Mutating an antibody Fv against a bacterial cupin domain

The target was an (S)-ureidoglycine aminohydrolase cupin domain-containing protein from Pseudomonadota: MTQIIVDHNPSEEKLKQLGVSSWSIWDCAPSKFPLNFDSATESAYVLEGEIHVTPQGGETVVIKAGDFVVFPKGLKSNWEVTKQLKKHYKHS

The starting binder was an antibody Fv: VH: QVQLKESGPGILQPSQTLSLTCSFSGFRFSEYGLGGSWIRQPSGKGLEWLAHISQDDDKYYNPSLKSRLKISKDTSNNQVFLKITSVDTADTATYYCVQIYRNYWGQGTSVTVSS VL: DIVLTQSPGSLAVSLGQRATISCRASESVDDDGSDWLHWYQQKPGQPPKLLIYRASDRASGIPDRFSGSGSRTDFTLTINPVEADDVATYYCQQFKELPVTFGAGTKLEIK

Predicted starting complex, target first:
């Protein structure tokens, strides 16, 4: 399964149960690059900004501040960071 | 806390090979690496992009310099390298290590090619 | 390669006045409705600092006296009002495609 899963309105309880506030932080300036998830699945909660992620052979997914997202292991994608990004993330 | 630090020879002679090292700190390539880039700037002149190495070890070079450039990385040590062969005085510049996608720049290292 | 042509090469502006810098691309930097043209400020002895991204969006912490406009091939950076701290060289840069390329720079001075 290489489908990107987005929760546009994650509950505070979901975020607390997952422990999102203790996850690492990653930031990125507005730019474009390929990004492949060859080694692990990434779960992320976007604190600031916006990304447009296009899976190889799939449709673009827009992910914004306040969204929770899962990038499954095996995903090959192209990222467009359209606004300065800051997110919590965890690999599993 | 992300920091990029260049190191190089300072001064070298024409026809030698310039070797540059960039060391990243504040994150691990093994966790979330996007590779790195090299950009140079001769004194009083503009910025010139030289090379980029991607997450997947794909390499991109400035076409006008491609025959003299070699980029590589050492993921386990958080380092990116650039070699420029057959240098001459036109290669005198400040060399910047850059994570261009994240907009992180090193302070630059000065390189002078003198006769 | 996309060639970026900046004009003027240098300009001198009185404190409190408007400075206008042009960047023209040899081909469109539009990609899917967004213009991938950035502006940087560089002071002597320092690496470049991002001011404006995607033609018109200010980077974090950049005051609103810096503004960008334009589309496709023709872009403008405006500094209004000019302050003493703005003495620097300004570069446009395209991020539409590799290799990323830069304009030759515009040196701003206070007269």
């Amino acid at each position: 399964m290489t489908q990107i899963i987005v929760d546009h309105n994650p509950s505070e309880e979901k975020l607390k149960q997952l422990g999102v506030s203790s996850w690492s932080i990653w930031d990125c300036a507005p730019s474009k690059f390929p990004l492949n998830f060859d080694s692990a699945t990434e779960s992320a909660y976007v604190l600031e900004g916006e990304i447009h992620v296009t899976p190889q052979g799939g449709e673009t997914v827009v992910i914004k501040a306040g969204d929770f997202v899962v990038f499954p292991k095996g995903l090959k994608s192209n990222w467009e960071v359209t606004k300065q990004l800051k997110k919590h993330y965890k690999h599993s | 806390q992300v920091q990029l630090k260049e190191s190089g020879p300072g001064i070298l002679q024409p026809s030698q090979t310039l070797s540059l090292t960039c060391s990243f700190s504040g994150f691990r390539f093994s966790e979330y690496g996007l590779g790195g880039s090299w950009i140079r700037q001769p004194s009083g002149k503009g910025l010139e992009w030289l090379a980029h190495i991607s997450q997947d070890d794909d390499k991109y070079y400035n076409p006008s310099l491609k025959s003299r450039l070699k980029i590589s990385k050492d993921t386990s040590n958080n380092q990116v390298f650039l070699k420029i062969t057959s240098v001459d005085t036109a290669d005198t510049a400040t060399y910047y290590c850059v994570q261009i996608y994240r907009n992180y720049w090193g302070q630059g290292t000065s390189v002078t090619v003198s006769s | 390669d996309i060639v970026l042509t900046q004009s003027p090469g240098s300009l001198a502006v009185s404190l409190g006045q408007r400075a206008t810098i042009s960047c023209r691309a040899s081909e469109s930097v539009d990609d899917d409705g967004s213009d991938w043209l950035h502006w940087y400020q560089q002071k002597p002895g320092q690496p470049p600092k991002l001011l404006i991204y995607r033609a018109s969006d200010r980077a974090s912490g950049i005051p609103d006296r810096f503004s960008g406009s334009g589309s496709r091939t023709d872009f403008t950076l405006t500094i209004n009002p000019v302050e003493a701290d703005d003495v620097a060289t300004y570069y446009c840069q395209q991020f539409k495609e590799l290799p990323v390329t830069f304009g030759a720079g515009t040196k701003l001075e206070i007269k």

The complexes were computer models, so every structure and binding outcome here is a prediction rather than a measurement. Antibody residues carry H: or L: for the heavy or light chain, target residues have no prefix, and numbering is sequential along each chain.

The site centred on target residues Trp26 to Leu35, two strand segments joined by a loop at Ala29 and Pro30. It also took in Glu42 and several residues from Glu80 to His91. Each trial started from the best design so far.

Trial 1 introduced H:R28P in CDR-H1, where the arginine had no consistent contact with the target. The model suggested that this left affinity lower than before. Proline made no contact either, but the backbone hydrogen bond between H:Tyr101 and Ala29 disappeared. The rigid residue may have altered how the loops sat.

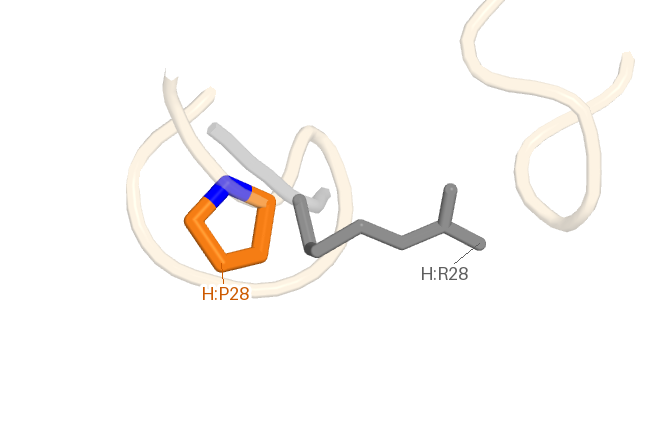
H:R28P, with the old side chain gray and the new one orange; target residues, blue in the close-ups, are too distant to appear. The close-ups each come from a single predicted structure, whose polar contacts are dashed; a bond that most other predictions lack is treated as absent in the text.

Trial 2 made L:D32N in CDR-L1, at an aspartate with no settled partner. Compared with the best design so far, it was predicted to enhance affinity, and it was carried forward. The asparagine only grazed Glu80, so the likely benefit was the removal of a negative charge near that glutamate.

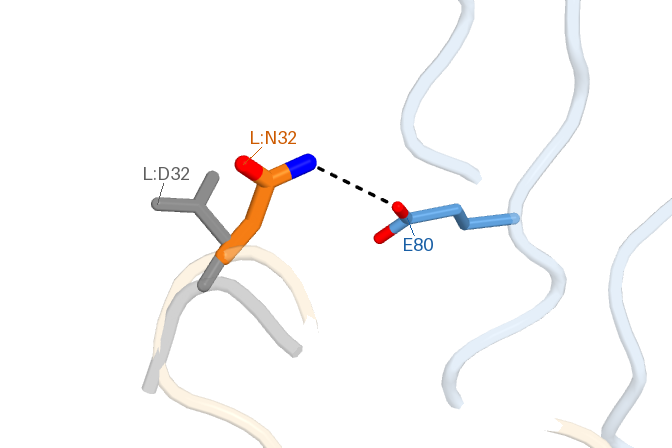
L:D32N beside target Glu80.

Trial 3 was H:R102S in CDR-H3. The arginine lay against Trp26 and Cys28 and held Asp27 through a salt bridge and a hydrogen bond to its backbone. The variant behaved in the model as a severely compromised binder. No reliable pose emerged, plausibly because serine had neither the reach nor the charge for those interactions.

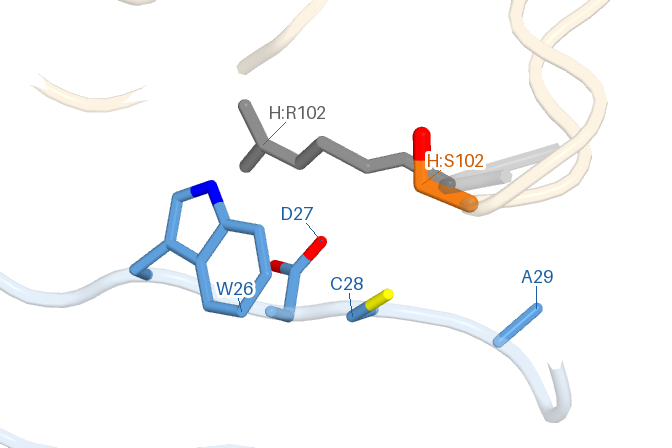
H:R102S with target Trp26, Asp27, Cys28 and Ala29.

Trial 4 changed the neighbouring residue with H:Y101L. This tyrosine rested on Ser31, Lys32 and Phe33, while its backbone hydrogen-bonded to Ala29 and Ser31. The model suggested far lower affinity than before. Leucine kept only the Ser31 bond and the Phe33 packing, and L:His38 lost its bond to the Pro30 backbone. A branched side chain apparently could not cover the same surface as the ring.

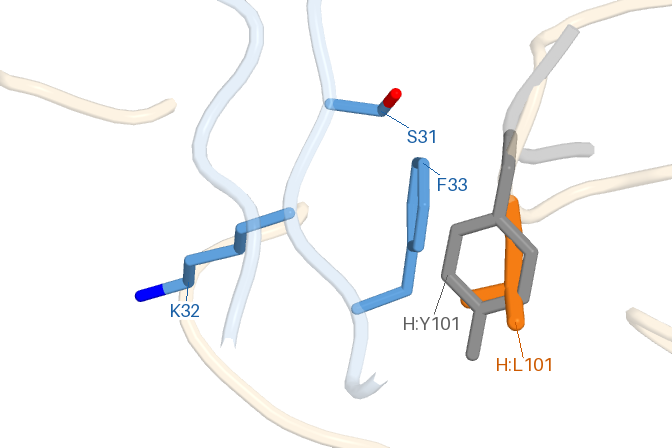
H:Y101L with target Ser31, Lys32 and Phe33.

Trial 5, H:Y101K, replaced the same ring over Ser31 to Phe33 with lysine. This was predicted to reduce affinity sharply. The antibody could not be placed with confidence; besides losing the ring, it may have suffered from a positive charge near Lys32.

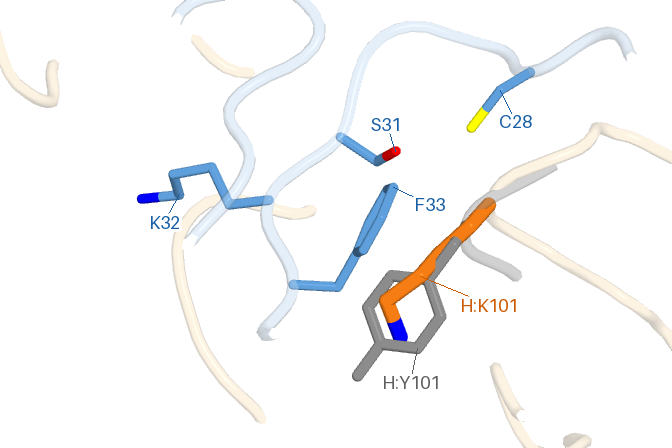
H:Y101K with target Cys28, Ser31, Lys32 and Phe33.

Trial 6 brought L:K96W into CDR-L3, where the lysine's backbone hydrogen-bonded to Lys32. The modelled variant behaved as a weaker binder. Tryptophan merely brushed Lys32 and the bond was gone, perhaps because its bulk displaced the backbone.

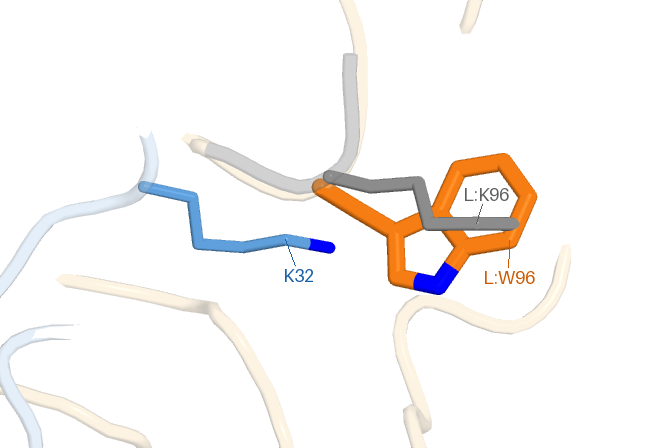
L:K96W beside target Lys32.

Trial 7 was L:R54F in CDR-L2, where the arginine leaned on Thr82 and hydrogen-bonded to its backbone. The model put affinity far below that of the best design so far, and the binding geometry became uncertain. Phenylalanine's side chain cannot donate a hydrogen bond, which probably mattered against this stretch of target backbone.

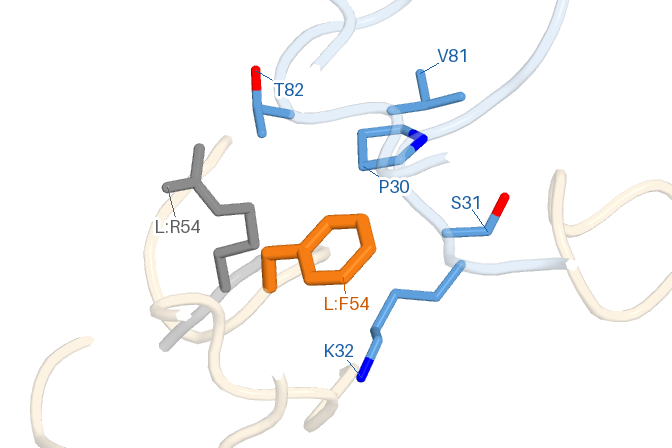
L:R54F laid onto the earlier pose, with target Pro30 to Lys32, Val81 and Thr82.

Trial 8 moved to the framework with L:W36Q. The tryptophan covered Ser31, Lys32 and Glu80. The mutation was predicted to reduce affinity greatly, and no dependable complex formed in the model. The broad indole had spanned two segments of the target, a job for which glutamine was probably too small and flexible.

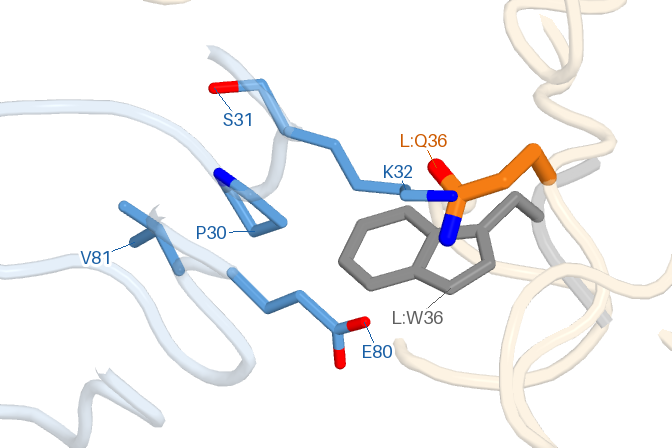
L:W36Q laid onto the earlier pose, with target Pro30 to Lys32, Glu80 and Val81.

Trial 9 made H:Y32P in CDR-H1. The tyrosine nestled among Trp26, Leu35, Glu42, Tyr89 and His91, hydrogen-bonding to Glu42 and Lys87. The variant was predicted to be a compromised binder. Proline reached only Leu35 and His91, and H:Glu31 lost its own contact with His91. The pocket seemed to suit a ring tipped with a hydroxyl, which could serve both its hydrophobic and its charged residues.

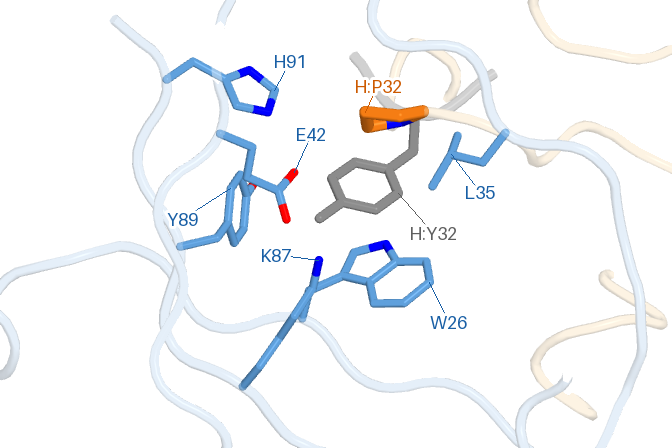
H:Y32P with target Trp26, Leu35, Glu42, Lys87, Tyr89 and His91.

Trial 10, H:Y101Q, returned to the tyrosine lying across Ser31, Lys32 and Phe33. The model suggested that this left affinity much lower than before. Glutamine kept both backbone hydrogen bonds and the Phe33 contact, yet, like leucine, it no longer packed against Ser31 and Lys32. Taken together, the three replacements pointed to the ring's broad packing as the missing ingredient.

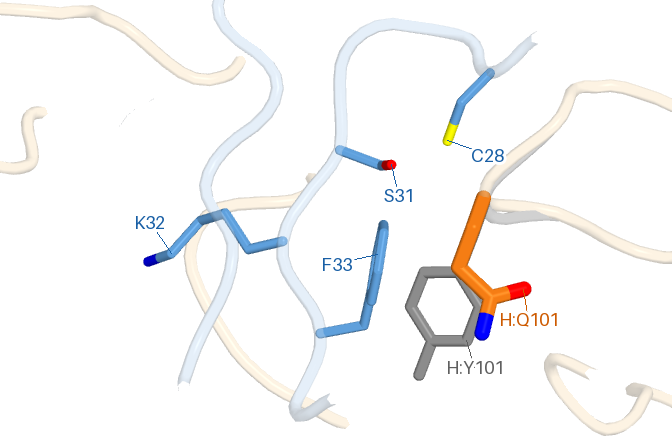
H:Y101Q with target Cys28, Ser31, Lys32 and Phe33.

Trial 11 reversed a charge in CDR-L1 with L:D31R. The aspartate formed a salt bridge with Lys32 but also sat near the negative Glu80. The reversal was predicted to cut affinity steeply. The antibody took a different pose, with the arginine hydrogen-bonded to the backbone of Met1. Pairing with Lys32 had presumably been worth more than avoiding Glu80.

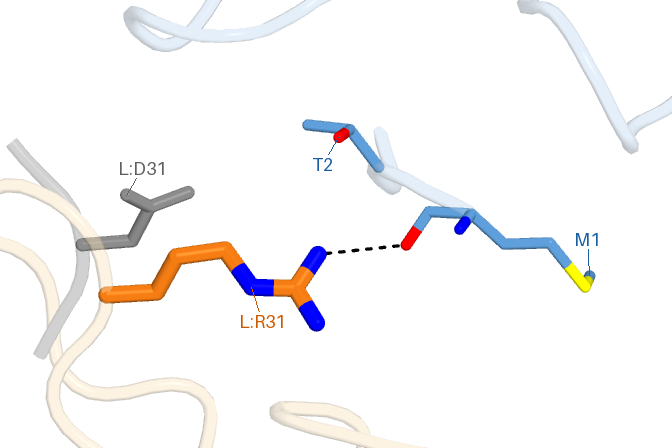
L:D31R with target Met1 and Thr2, the old binder laid onto the new pose.

Trial 12 placed H:S54D in CDR-H2, at a serine without lasting target contact. The variant behaved in the model as roughly equivalent to the best design so far, and it was not kept. Aspartate also found no partner, and the loss of packing between H:Glu31 and His91 appeared to matter little.

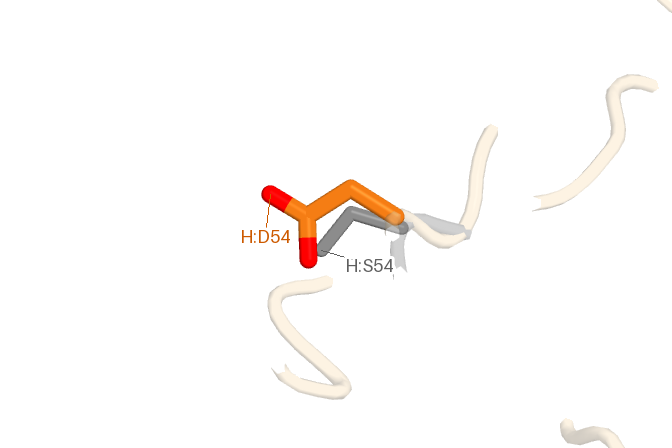
H:S54D, with no target residue near enough to draw.

Trial 13 was L:Y53Q in CDR-L2, where the tyrosine pressed against Pro30 and Lys83. The model suggested a large fall in affinity and gave no trustworthy pose. Aromatic faces pack well against proline rings and lysine's hydrocarbon stem, and glutamine probably offered too little of that surface.

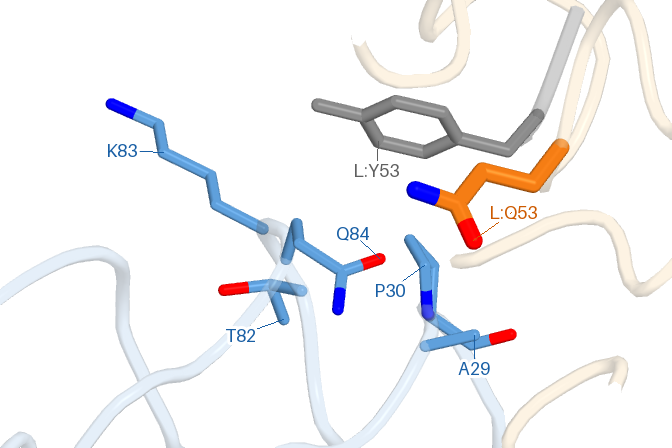
L:Y53Q laid onto the earlier pose, with target Ala29, Pro30 and Thr82 to Gln84.

Trial 14 introduced H:S30D in CDR-H1, at a serine that did not regularly touch the target. It was predicted to enhance affinity over the best design so far, and it was carried forward. The aspartate made no stable contact itself, but H:Glu31 traded its His91 packing for a hydrogen bond to Trp26. H:Tyr32 left Tyr89, and H:Asp56 no longer sat near the like charge of Asp38. The benefit may have come from this resettling, though the contacts did not single out a cause.

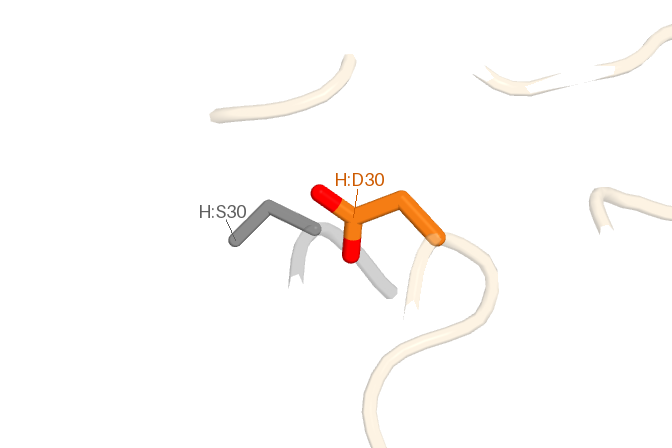
H:S30D, the old binder laid onto the new pose, with no target residue near enough to draw.

Trial 15, H:R102Y, replaced the arginine that paired with Asp27 and lay along Trp26 and Cys28. The modelled variant behaved as a far poorer binder, with no well-defined pose. Since both small serine and large tyrosine fell short, arginine's charge and hydrogen bonding probably mattered more than bulk alone.

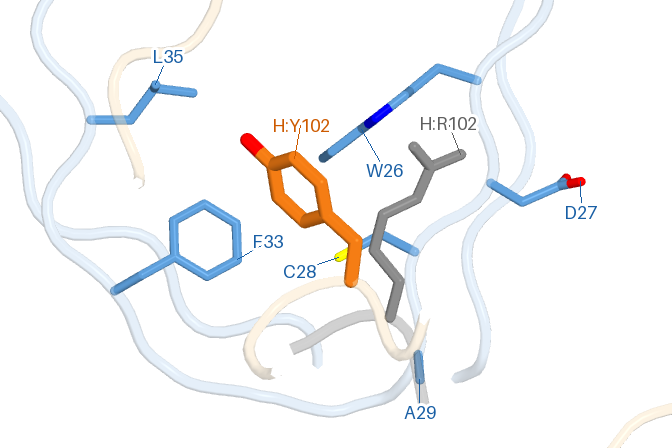
H:R102Y with target Trp26 to Ala29, Phe33 and Leu35.

The best design overall was L:D32N + H:S30D, which had a confidently modelled interface and was predicted to bind far better than the start: VH: QVQLKESGPGILQPSQTLSLTCSFSGFRFDEYGLGGSWIRQPSGKGLEWLAHISQDDDKYYNPSLKSRLKISKDTSNNQVFLKITSVDTADTATYYCVQIYRNYWGQGTSVTVSS VL: DIVLTQSPGSLAVSLGQRATISCRASESVDDNGSDWLHWYQQKPGQPPKLLIYRASDRASGIPDRFSGSGSRTDFTLTINPVEADDVATYYCQQFKELPVTFGAGTKLEIK

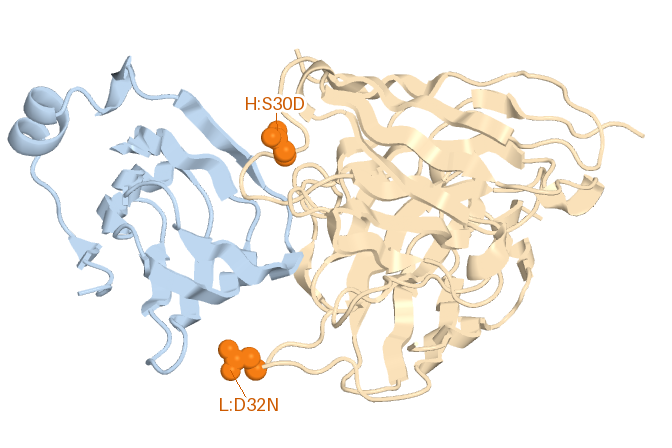
The whole final complex, target pale blue and binder pale orange, with L:D32N + H:S30D as orange spheres.

For this target, the predictions favored aromatic side chains around Pro30 to Phe33, supplied by H:Tyr101, L:Trp36 and L:Tyr53, and another, H:Tyr32, reaching past Trp26 and Leu35 to Glu42 and Lys87. They favored complementary charges, with H:Arg102 facing Asp27 and L:Asp31 facing Lys32, and a long hydrogen-bond donor, L:Arg54, at the Thr82 backbone. They disfavored stripping those rings, removing or reversing those charges, putting proline at H:28 or H:32, and putting tryptophan at L:96. The predicted gains lay at the rim, where a neutral asparagine at L:32 near Glu80 and an aspartate at H:30 left the central contacts in place.